# Side-chain substitutions in a minibinder against Duganella ammonia monooxygenase

This site on ammonia monooxygenase from Duganella mixes nonpolar side chains, charged groups and exposed strand backbone. A binder must cover the nonpolar surface without stranding the polar groups, which give up water when buried. All structures and outcomes described here were computed, and no statement about binding rests on experiment.

Target sequence, possibly one domain of the protein: MSTIGRKLDDFGDNQVAFNCPGCGEIHVLAIGPSAAGTPRPVWGFNGNGDAPTFTPSVLSRAGHYIDGDTKECWCTYEARFGRPSPFKCCVCHSFVTDGQIQFLSDCTHALAGKTVPLPDWTKL

Starting minibinder, 86 residues: GEKIDFDALKDLMASDSSNYQVKSVEYADEKKKNTVRVIVMNINDPDDVREFERTFKRPLTAQDLKLIKAWLRLNIFPGKGYRIRQ

Predicted complex (target, then binder):
Amino acid sequence: MSTIGRKLDDFGDNQVAFNCPGCGEIHVLAIGPSAAGTPRPVWGFNGNGDAPTFTPSVLSRAGHYIDGDTKECWCTYEARFGRPSPFKCCVCHSFVTDGQIQFLSDCTHALAGKTVPLPDWTKL
Amino acid sequence: GEKIDFDALKDLMASDSSNYQVKSVEYADEKKKNTVRVIVMNINDPDDVREFERTFKRPLTAQDLKLIKAWLRLNIFPGKGYRIRQ
């Protein structure tokens, strides 16, 4: 059972985790500085693991990267390698307010545009 | 007992990584099951081999595969996959 409340796991190093009902992944959010001093995005957190609010939005991508040096992702795989991609890019974009997760329309999963409760952490 | 399927973790990571392949995943202590050691290799540079280890705050079970995946995403692709929209 999580020490943070019903919706969150204590991931350590000033980080918390929740189960995303949209993409089926676990999202890990920093709520404070890293112990190592390594820069990272930090969310505001209302301190309530039974009804969490994080600010600002959560954006997660799998297989679809914002280019630093290259524009590699599954969307460009066929053009780069001349064969069908074995995977698809995924986008999960949401606001989490008072234990509800509101998915934006750019999500690639079935809950795009919908708002649902965060599941309890123990339901992995 | 209940075991983590580390081969399933390798499969789960394949869709998230274009540059790294998970080579091994094991517990550092088979009795405590709270410390996971992972070796990854850059598929484009076999000399680029990295080791990651994490002691979790609780023993892990078969239900924790996605938690281990989330940890690996943070370490393999720092700053990728998550960002603040503002």
């Amino acid at each position: 059972m999580s020490t943070i409340g019903r919706k969150l796991d204590d991931f350590g190093d000033n980080q918390v985790a929740f189960n995303c009902p949209g993409c089926g992944e676990i999202h890990v959010l920093a709520i404070g500085p890293s112990a190592a001093g390594t820069p990272r995005p930090v969310w505001g957190f209302n301190g309530n693991g039974d009804a969490p609010t994080f600010t600002p939005s959560v954006l997660s991508r799998a297989g679809h990267y914002i280019d630093g040096d290259t524009k590699e992702c599954w969307c460009t795989y066929e053009a780069r390698f001349g064969r069908p991609s074995p995977f698809k890019c995924c986008v999960c974009h949401s606001f989490v307010t008072d234990g509800q997760i509101q998915f934006l329309s750019d999500c690639t999963h079935a809950l795009a545009g919908k708002t649902v409760p965060l599941p309890d952490w123990t339901k992995l | 007992g209940e075991k983590i399927d580390f081969d399933a973790l390798k499969d789960l990571m394949a869709s998230d990584s274009s540059n790294y392949q998970v080579k091994s995943v094991e517990y550092a202590d088979e009795k405590k099951k709270n410390t996971v050691r992972v070796i990854v290799m850059n598929i484009n540079d076999p000399d680029d081999v990295r080791e990651f280890e994490r002691t979790f705050k609780r023993p892990l079970t078969a239900q924790d595969l996605k938690l281990i995946k989330a940890w690996l995403r943070l370490n393999i692709f720092p700053g990728k996959g998550y960002r603040i929209r503002q």

In the starting model, the binder's second helix lay against target F11, I26 and V28, while its fourth strand and the preceding loop paired with the backbone of target L59 and R61. Each variant was made from the best design so far, initially this one, and compared with it.

## 1. K66S

Binder K66, in the second helix, hydrogen-bonded to the backbone of target G24 and lay against G24 and I26. Serine ranked far worse, and the binder could no longer be placed reliably. Losing the lysine's long hydrocarbon stem may have removed important packing.

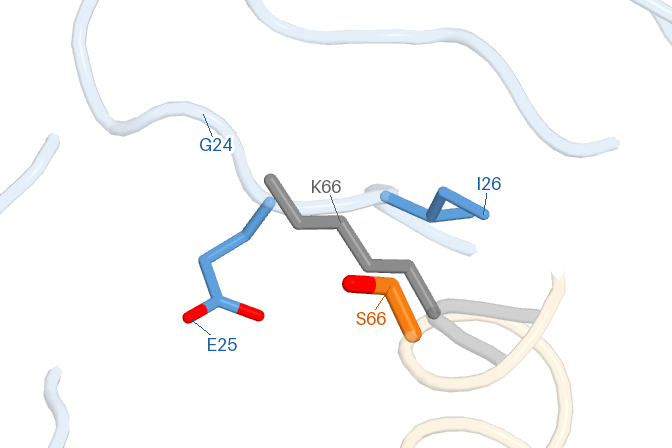
K66S beside target G24, E25 and I26, with the old side chain gray, the new one orange and target residues blue. Throughout, dashed lines are the polar contacts of just the one model drawn; a bond that most other predictions lack is treated as absent in the text.

## 2. Y82S

In the fourth strand, binder Y82 hydrogen-bonded to target H27 and contacted H27 and S60. The serine variant ranked about the same. S82 rested against target W43 instead, suggesting that the ring and its hydrogen bond were dispensable.

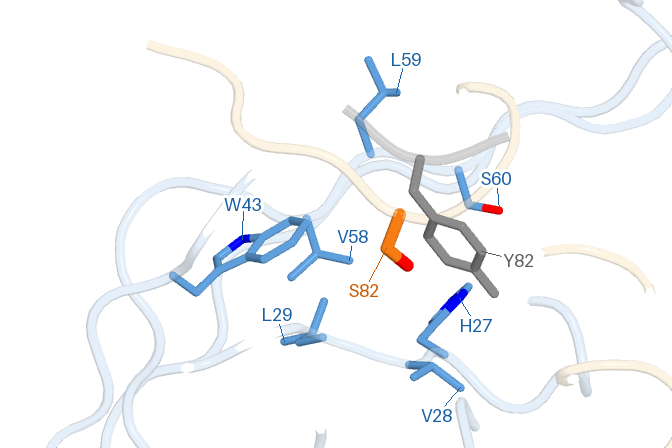
Y82S with nearby target residues, including H27, W43 and S60.

## 3. I84W

Tryptophan replaced binder I84, a fourth-strand residue seated against target P41, W43 and P56. Predicted binding was essentially unchanged. W84 only grazed target W43 and S57, so its larger surface apparently supplied no useful extra packing.

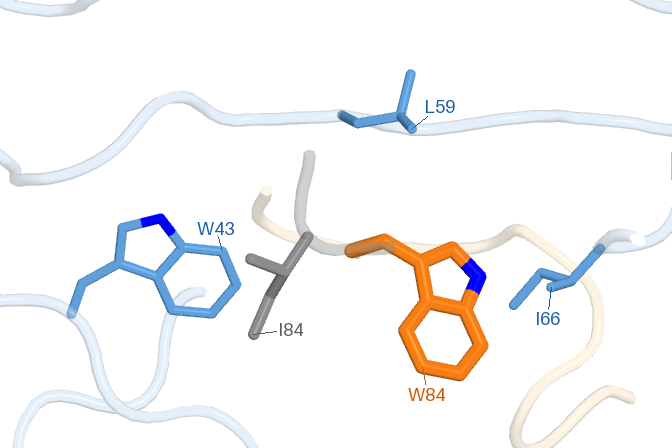
I84W near target W43, L59 and I66, with the old binder overlaid on the new pose.

## 4. G81L

The backbone of binder G81, just before the fourth strand, hydrogen-bonded to target S60 and R61. Leucine came out level in the prediction. It made only glancing contact with target L59, R61 and A62; the contacts did not explain why losing the hydrogen bonds cost so little.

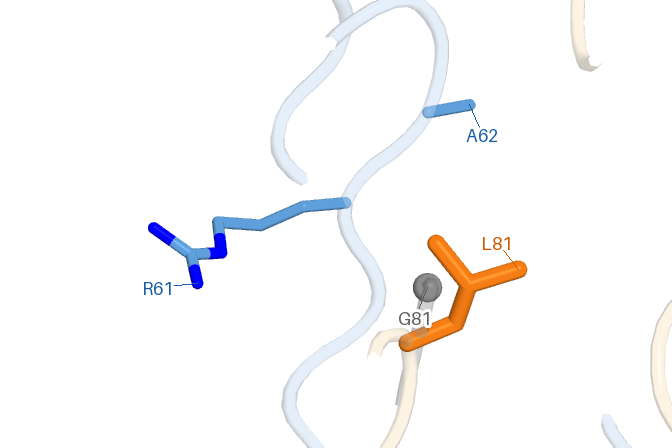
G81L beside target R61 and A62.

## 5. K57D

This substitution reversed the charge of binder K57, a loop residue that formed a salt bridge with target D10. The variant was predicted to bind worse. D57 contacted target M1 and hydrogen-bonded to its backbone, while binder R58 lost its own salt bridge to target D9. A carboxylate was probably repelled by the two target aspartates.

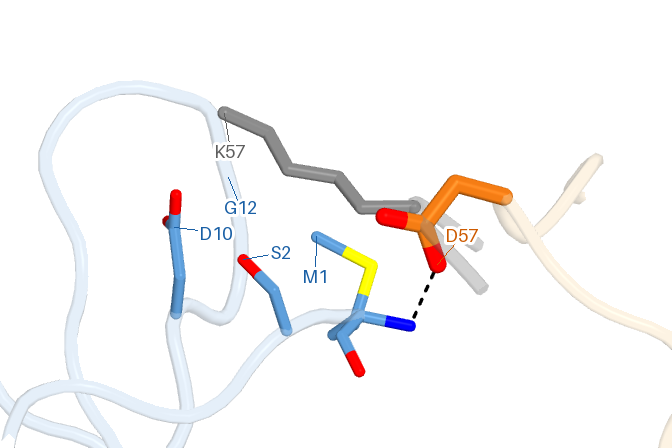
K57D with target M1, S2, D10 and G12.

## 6. L67A

Binder L67 reached from the second helix to target F11, I26 and W121. Shortening it to alanine brought a predicted loss. A67 scarcely reached F11 and I26, the pose shifted, binder R54 left target F11, and binder K57 lost its salt bridge. Leucine likely anchored the helix by filling this nonpolar cluster.

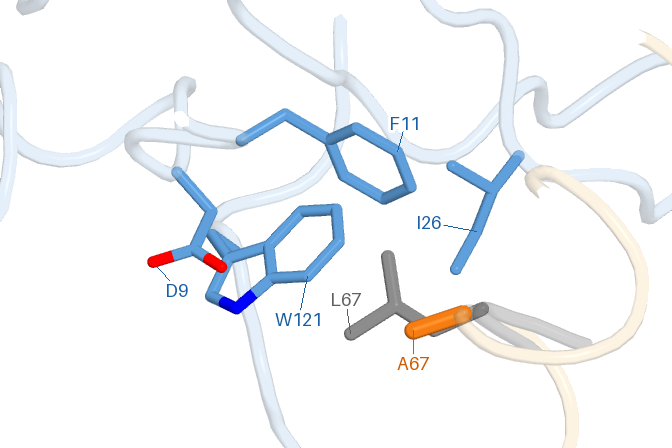
L67A among target D9, F11, I26 and W121.

## 7. R85E

Binder R85, in the fourth strand, only brushed target P56, S57 and L59. Glutamate came out ahead in the prediction, and R85E was carried forward.

In a shifted pose, E85 lay against target L59 and paired with its backbone. Binder F56, K57 and R58 gained contacts with target F11, G12 and S2, respectively, while binder S15, Y82 and I84 lost interactions with target W74, H27 and W43. Backbone pairing does not require glutamate, so the benefit may have come from reversing the charge near target R61 and letting the strand settle differently.

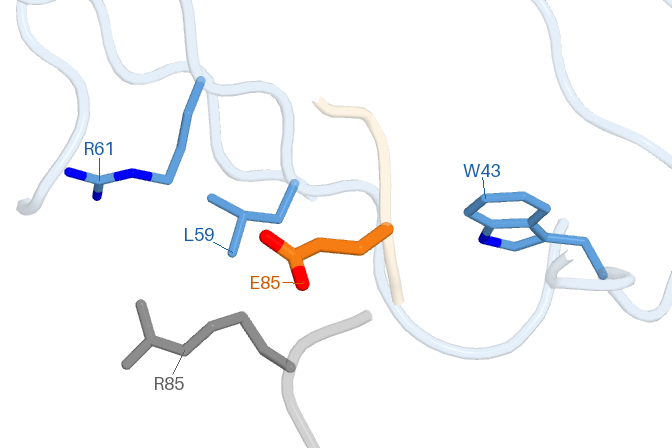
R85E near target W43, L59 and R61, with the old binder overlaid on the new pose.

## 8. L67S

Binder L67, still against target F11, I26 and W121, was changed to serine. This was predicted to destabilize the complex. S67 made only marginal contact with all three, and the new interactions of binder F56, K57 and R58 disappeared. Like alanine, serine was probably too small to fill the cluster, and its hydroxyl is poorly suited to nonpolar surroundings.

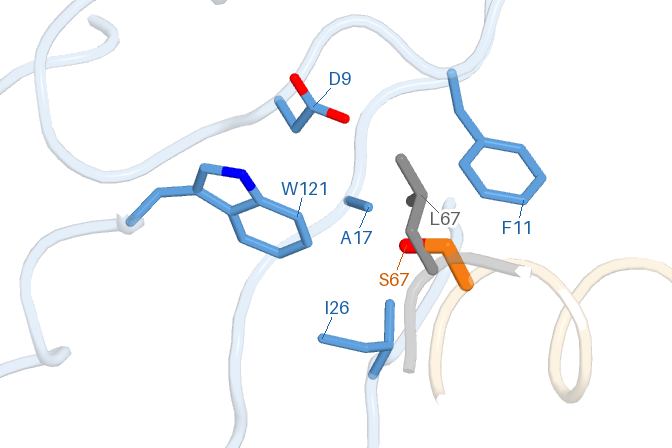
L67S with nearby target residues, including F11, I26 and W121.

## 9. D16Y

Binder D16 sat in a loop, just within reach of target A62. Tyrosine ranked worse. Y16 found no lasting partner, and the binder moved, gaining contacts with target P86, Y77 and N19 while binder F56 and R58 lost target F11 and S2. The cost may have arisen from this repositioning.

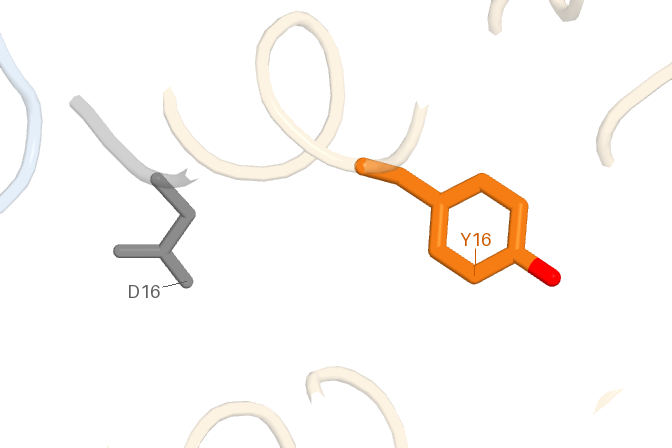
D16Y, with the old binder overlaid on the new pose and no target residue close enough to draw.

## 10. A70L

Binder A70 presented its methyl group from the second helix to target I26. Leucine produced a large predicted loss. L70 still contacted I26, but the pose shifted: binder K69 and R73 met target F87, while binder F56, K57 and R58 lost contacts. The helix probably sat too close to the target to accommodate the larger side chain.

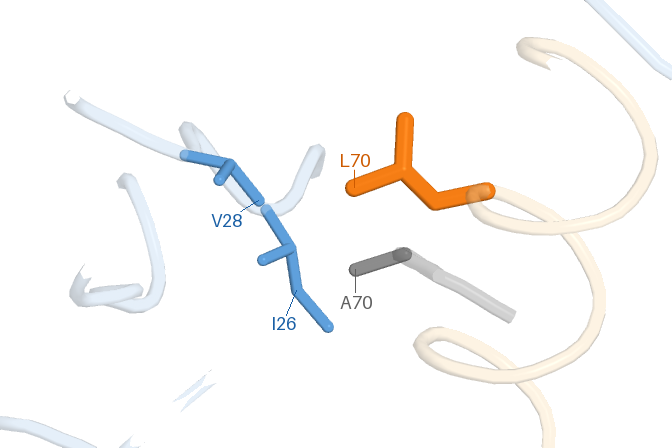
A70L beside target I26 and V28.

## 11. A14V

Binder A14, in the first helix, had no persistent target contact in the best design so far. Valine left the ranking about where it was. V14 also lacked a partner, although the pose shifted and binder K10, L12 and M13 reached target R83, P86 and Y77. These gains may have offset the loss of the salt bridge between binder K69 and target E25.

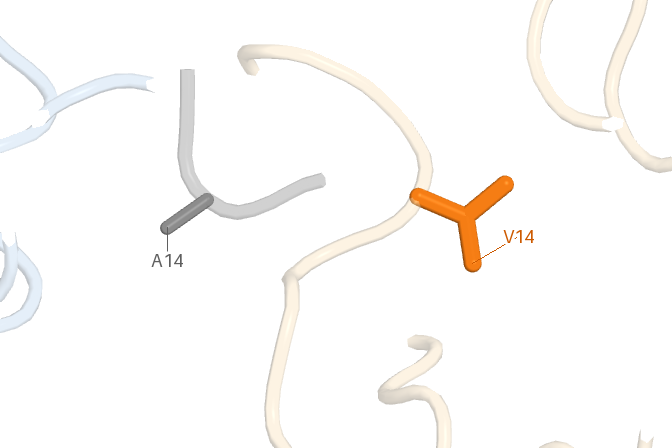
A14V, with the old binder overlaid on the new pose and no target residue within drawing range.

## 12. K66L

Leucine replaced binder K66, which hydrogen-bonded to the backbone of target G24 and rested on I26. There was no clear predicted gain or loss. L66 kept the I26 contact without the hydrogen bond, and binder Q63 met target K123. Together with K66S, this suggested that nonpolar bulk mattered more here than charge or hydrogen bonding.

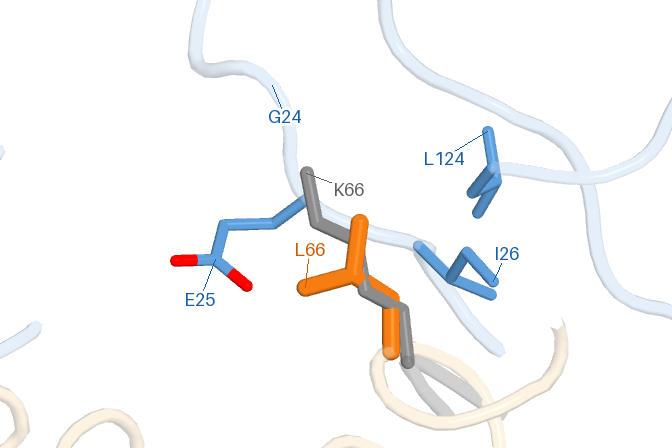
K66L with target G24, E25, I26 and L124.

## 13. R73L

In the best design so far, binder R73 of the second helix lay along target E25 and formed a salt bridge with it. Leucine came out behind in the prediction. L73 held no consistent contact, binder F56 and W71 lost target F11, and binder L67 lost target I26. The salt bridge likely helped to hold these nonpolar residues in position.

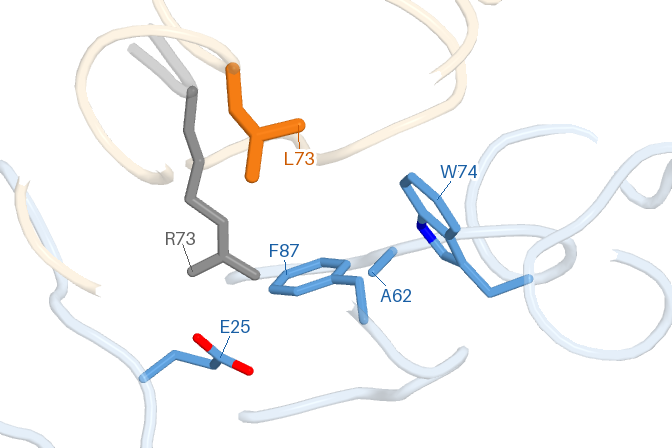
R73L with target E25, A62, W74 and F87.

## 14. K80Y

Binder K80, in the loop before the fourth strand, lightly touched target Y65. The tyrosine variant was predicted to bind about as well. Y80 also only skimmed Y65, suggesting no productive ring stacking. Binder Y82 gained target A62, while binder F56 and K57 lost target F11 and G12.

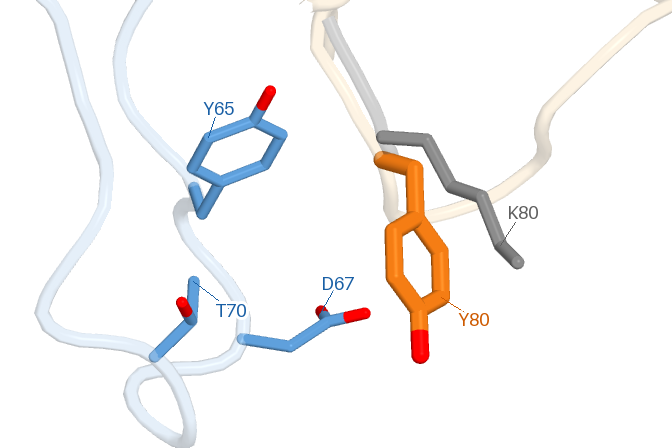
K80Y near target Y65, D67 and T70.

## 15. A62D

Aspartate replaced binder A62, a loop residue without a regular target partner. The ranking hardly moved. D62 did not engage the target either, and its charge presumably stayed in water.

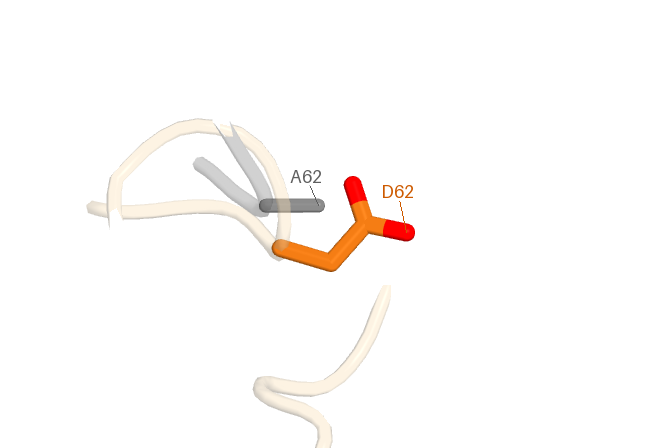
A62D, with no target residue near enough to draw.

## 16. I43P

Binder I43, also in a loop, made no sustained contact with the target. Proline was predicted to stabilize the complex, and I43P was kept. P43 remained off the interface, but binder K80 and Y82 gained contacts with target Y65 and A62, while binder R58 lost target S2. Proline restricts the backbone and may have favored a better-fitting loop shape, although the contacts did not establish this.

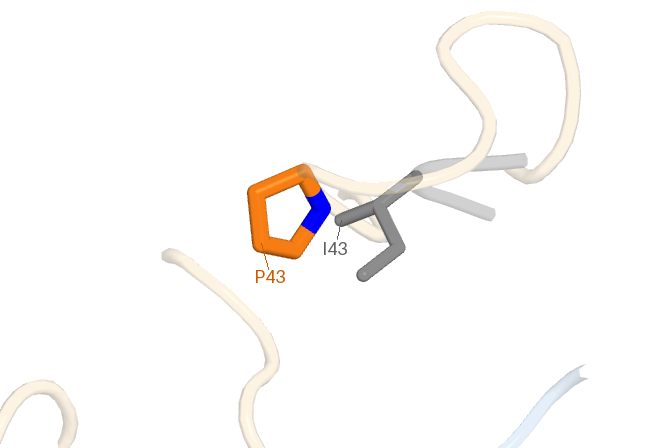
I43P, with no target residue close enough to be shown.

## What the predictions favor

The best design overall, R85E+I43P, ranked far better than the start and had a confidently predicted interface.

Final sequence: GEKIDFDALKDLMASDSSNYQVKSVEYADEKKKNTVRVIVMNPNDPDDVREFERTFKRPLTAQDLKLIKAWLRLNIFPGKGYRIEQ

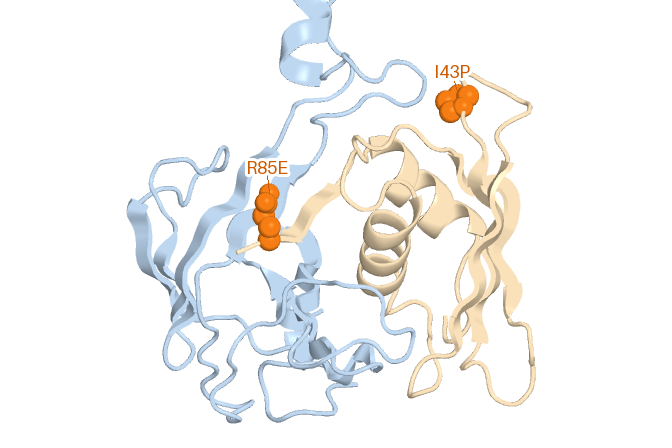
The whole final complex, with the target pale blue, the binder pale orange and the R85E+I43P side chains as orange spheres.

The predictions favor a helix closely fitted to target F11, I26 and W121. This calls for leucine-sized nonpolar bulk at binder position 67, a substantial hydrocarbon portion at 66 (lysine or leucine) and a small residue at 70. Binder F56, W71 and L74 extended the modelled packing but were not varied. Around this core, positive side chains are favored, with binder K57 and R58 facing target D10 and D9, and binder K69 and R73 facing target E25; only 57 and 73 were tested directly.

Along the fourth strand, the predictions favor backbone pairing with target L59 and R61, and glutamate at binder position 85, which formed a salt bridge with target R61 in the final model. Proline is favored at binder position 43, off the interface, while positions 14, 62, 80, 81, 82 and 84 each tolerated the one substitution tried. The changes to avoid in the binder are small side chains at 66 or 67, added bulk at 70, an acid at 57, loss of the salt-bridging arginine at 73 and tyrosine at 16.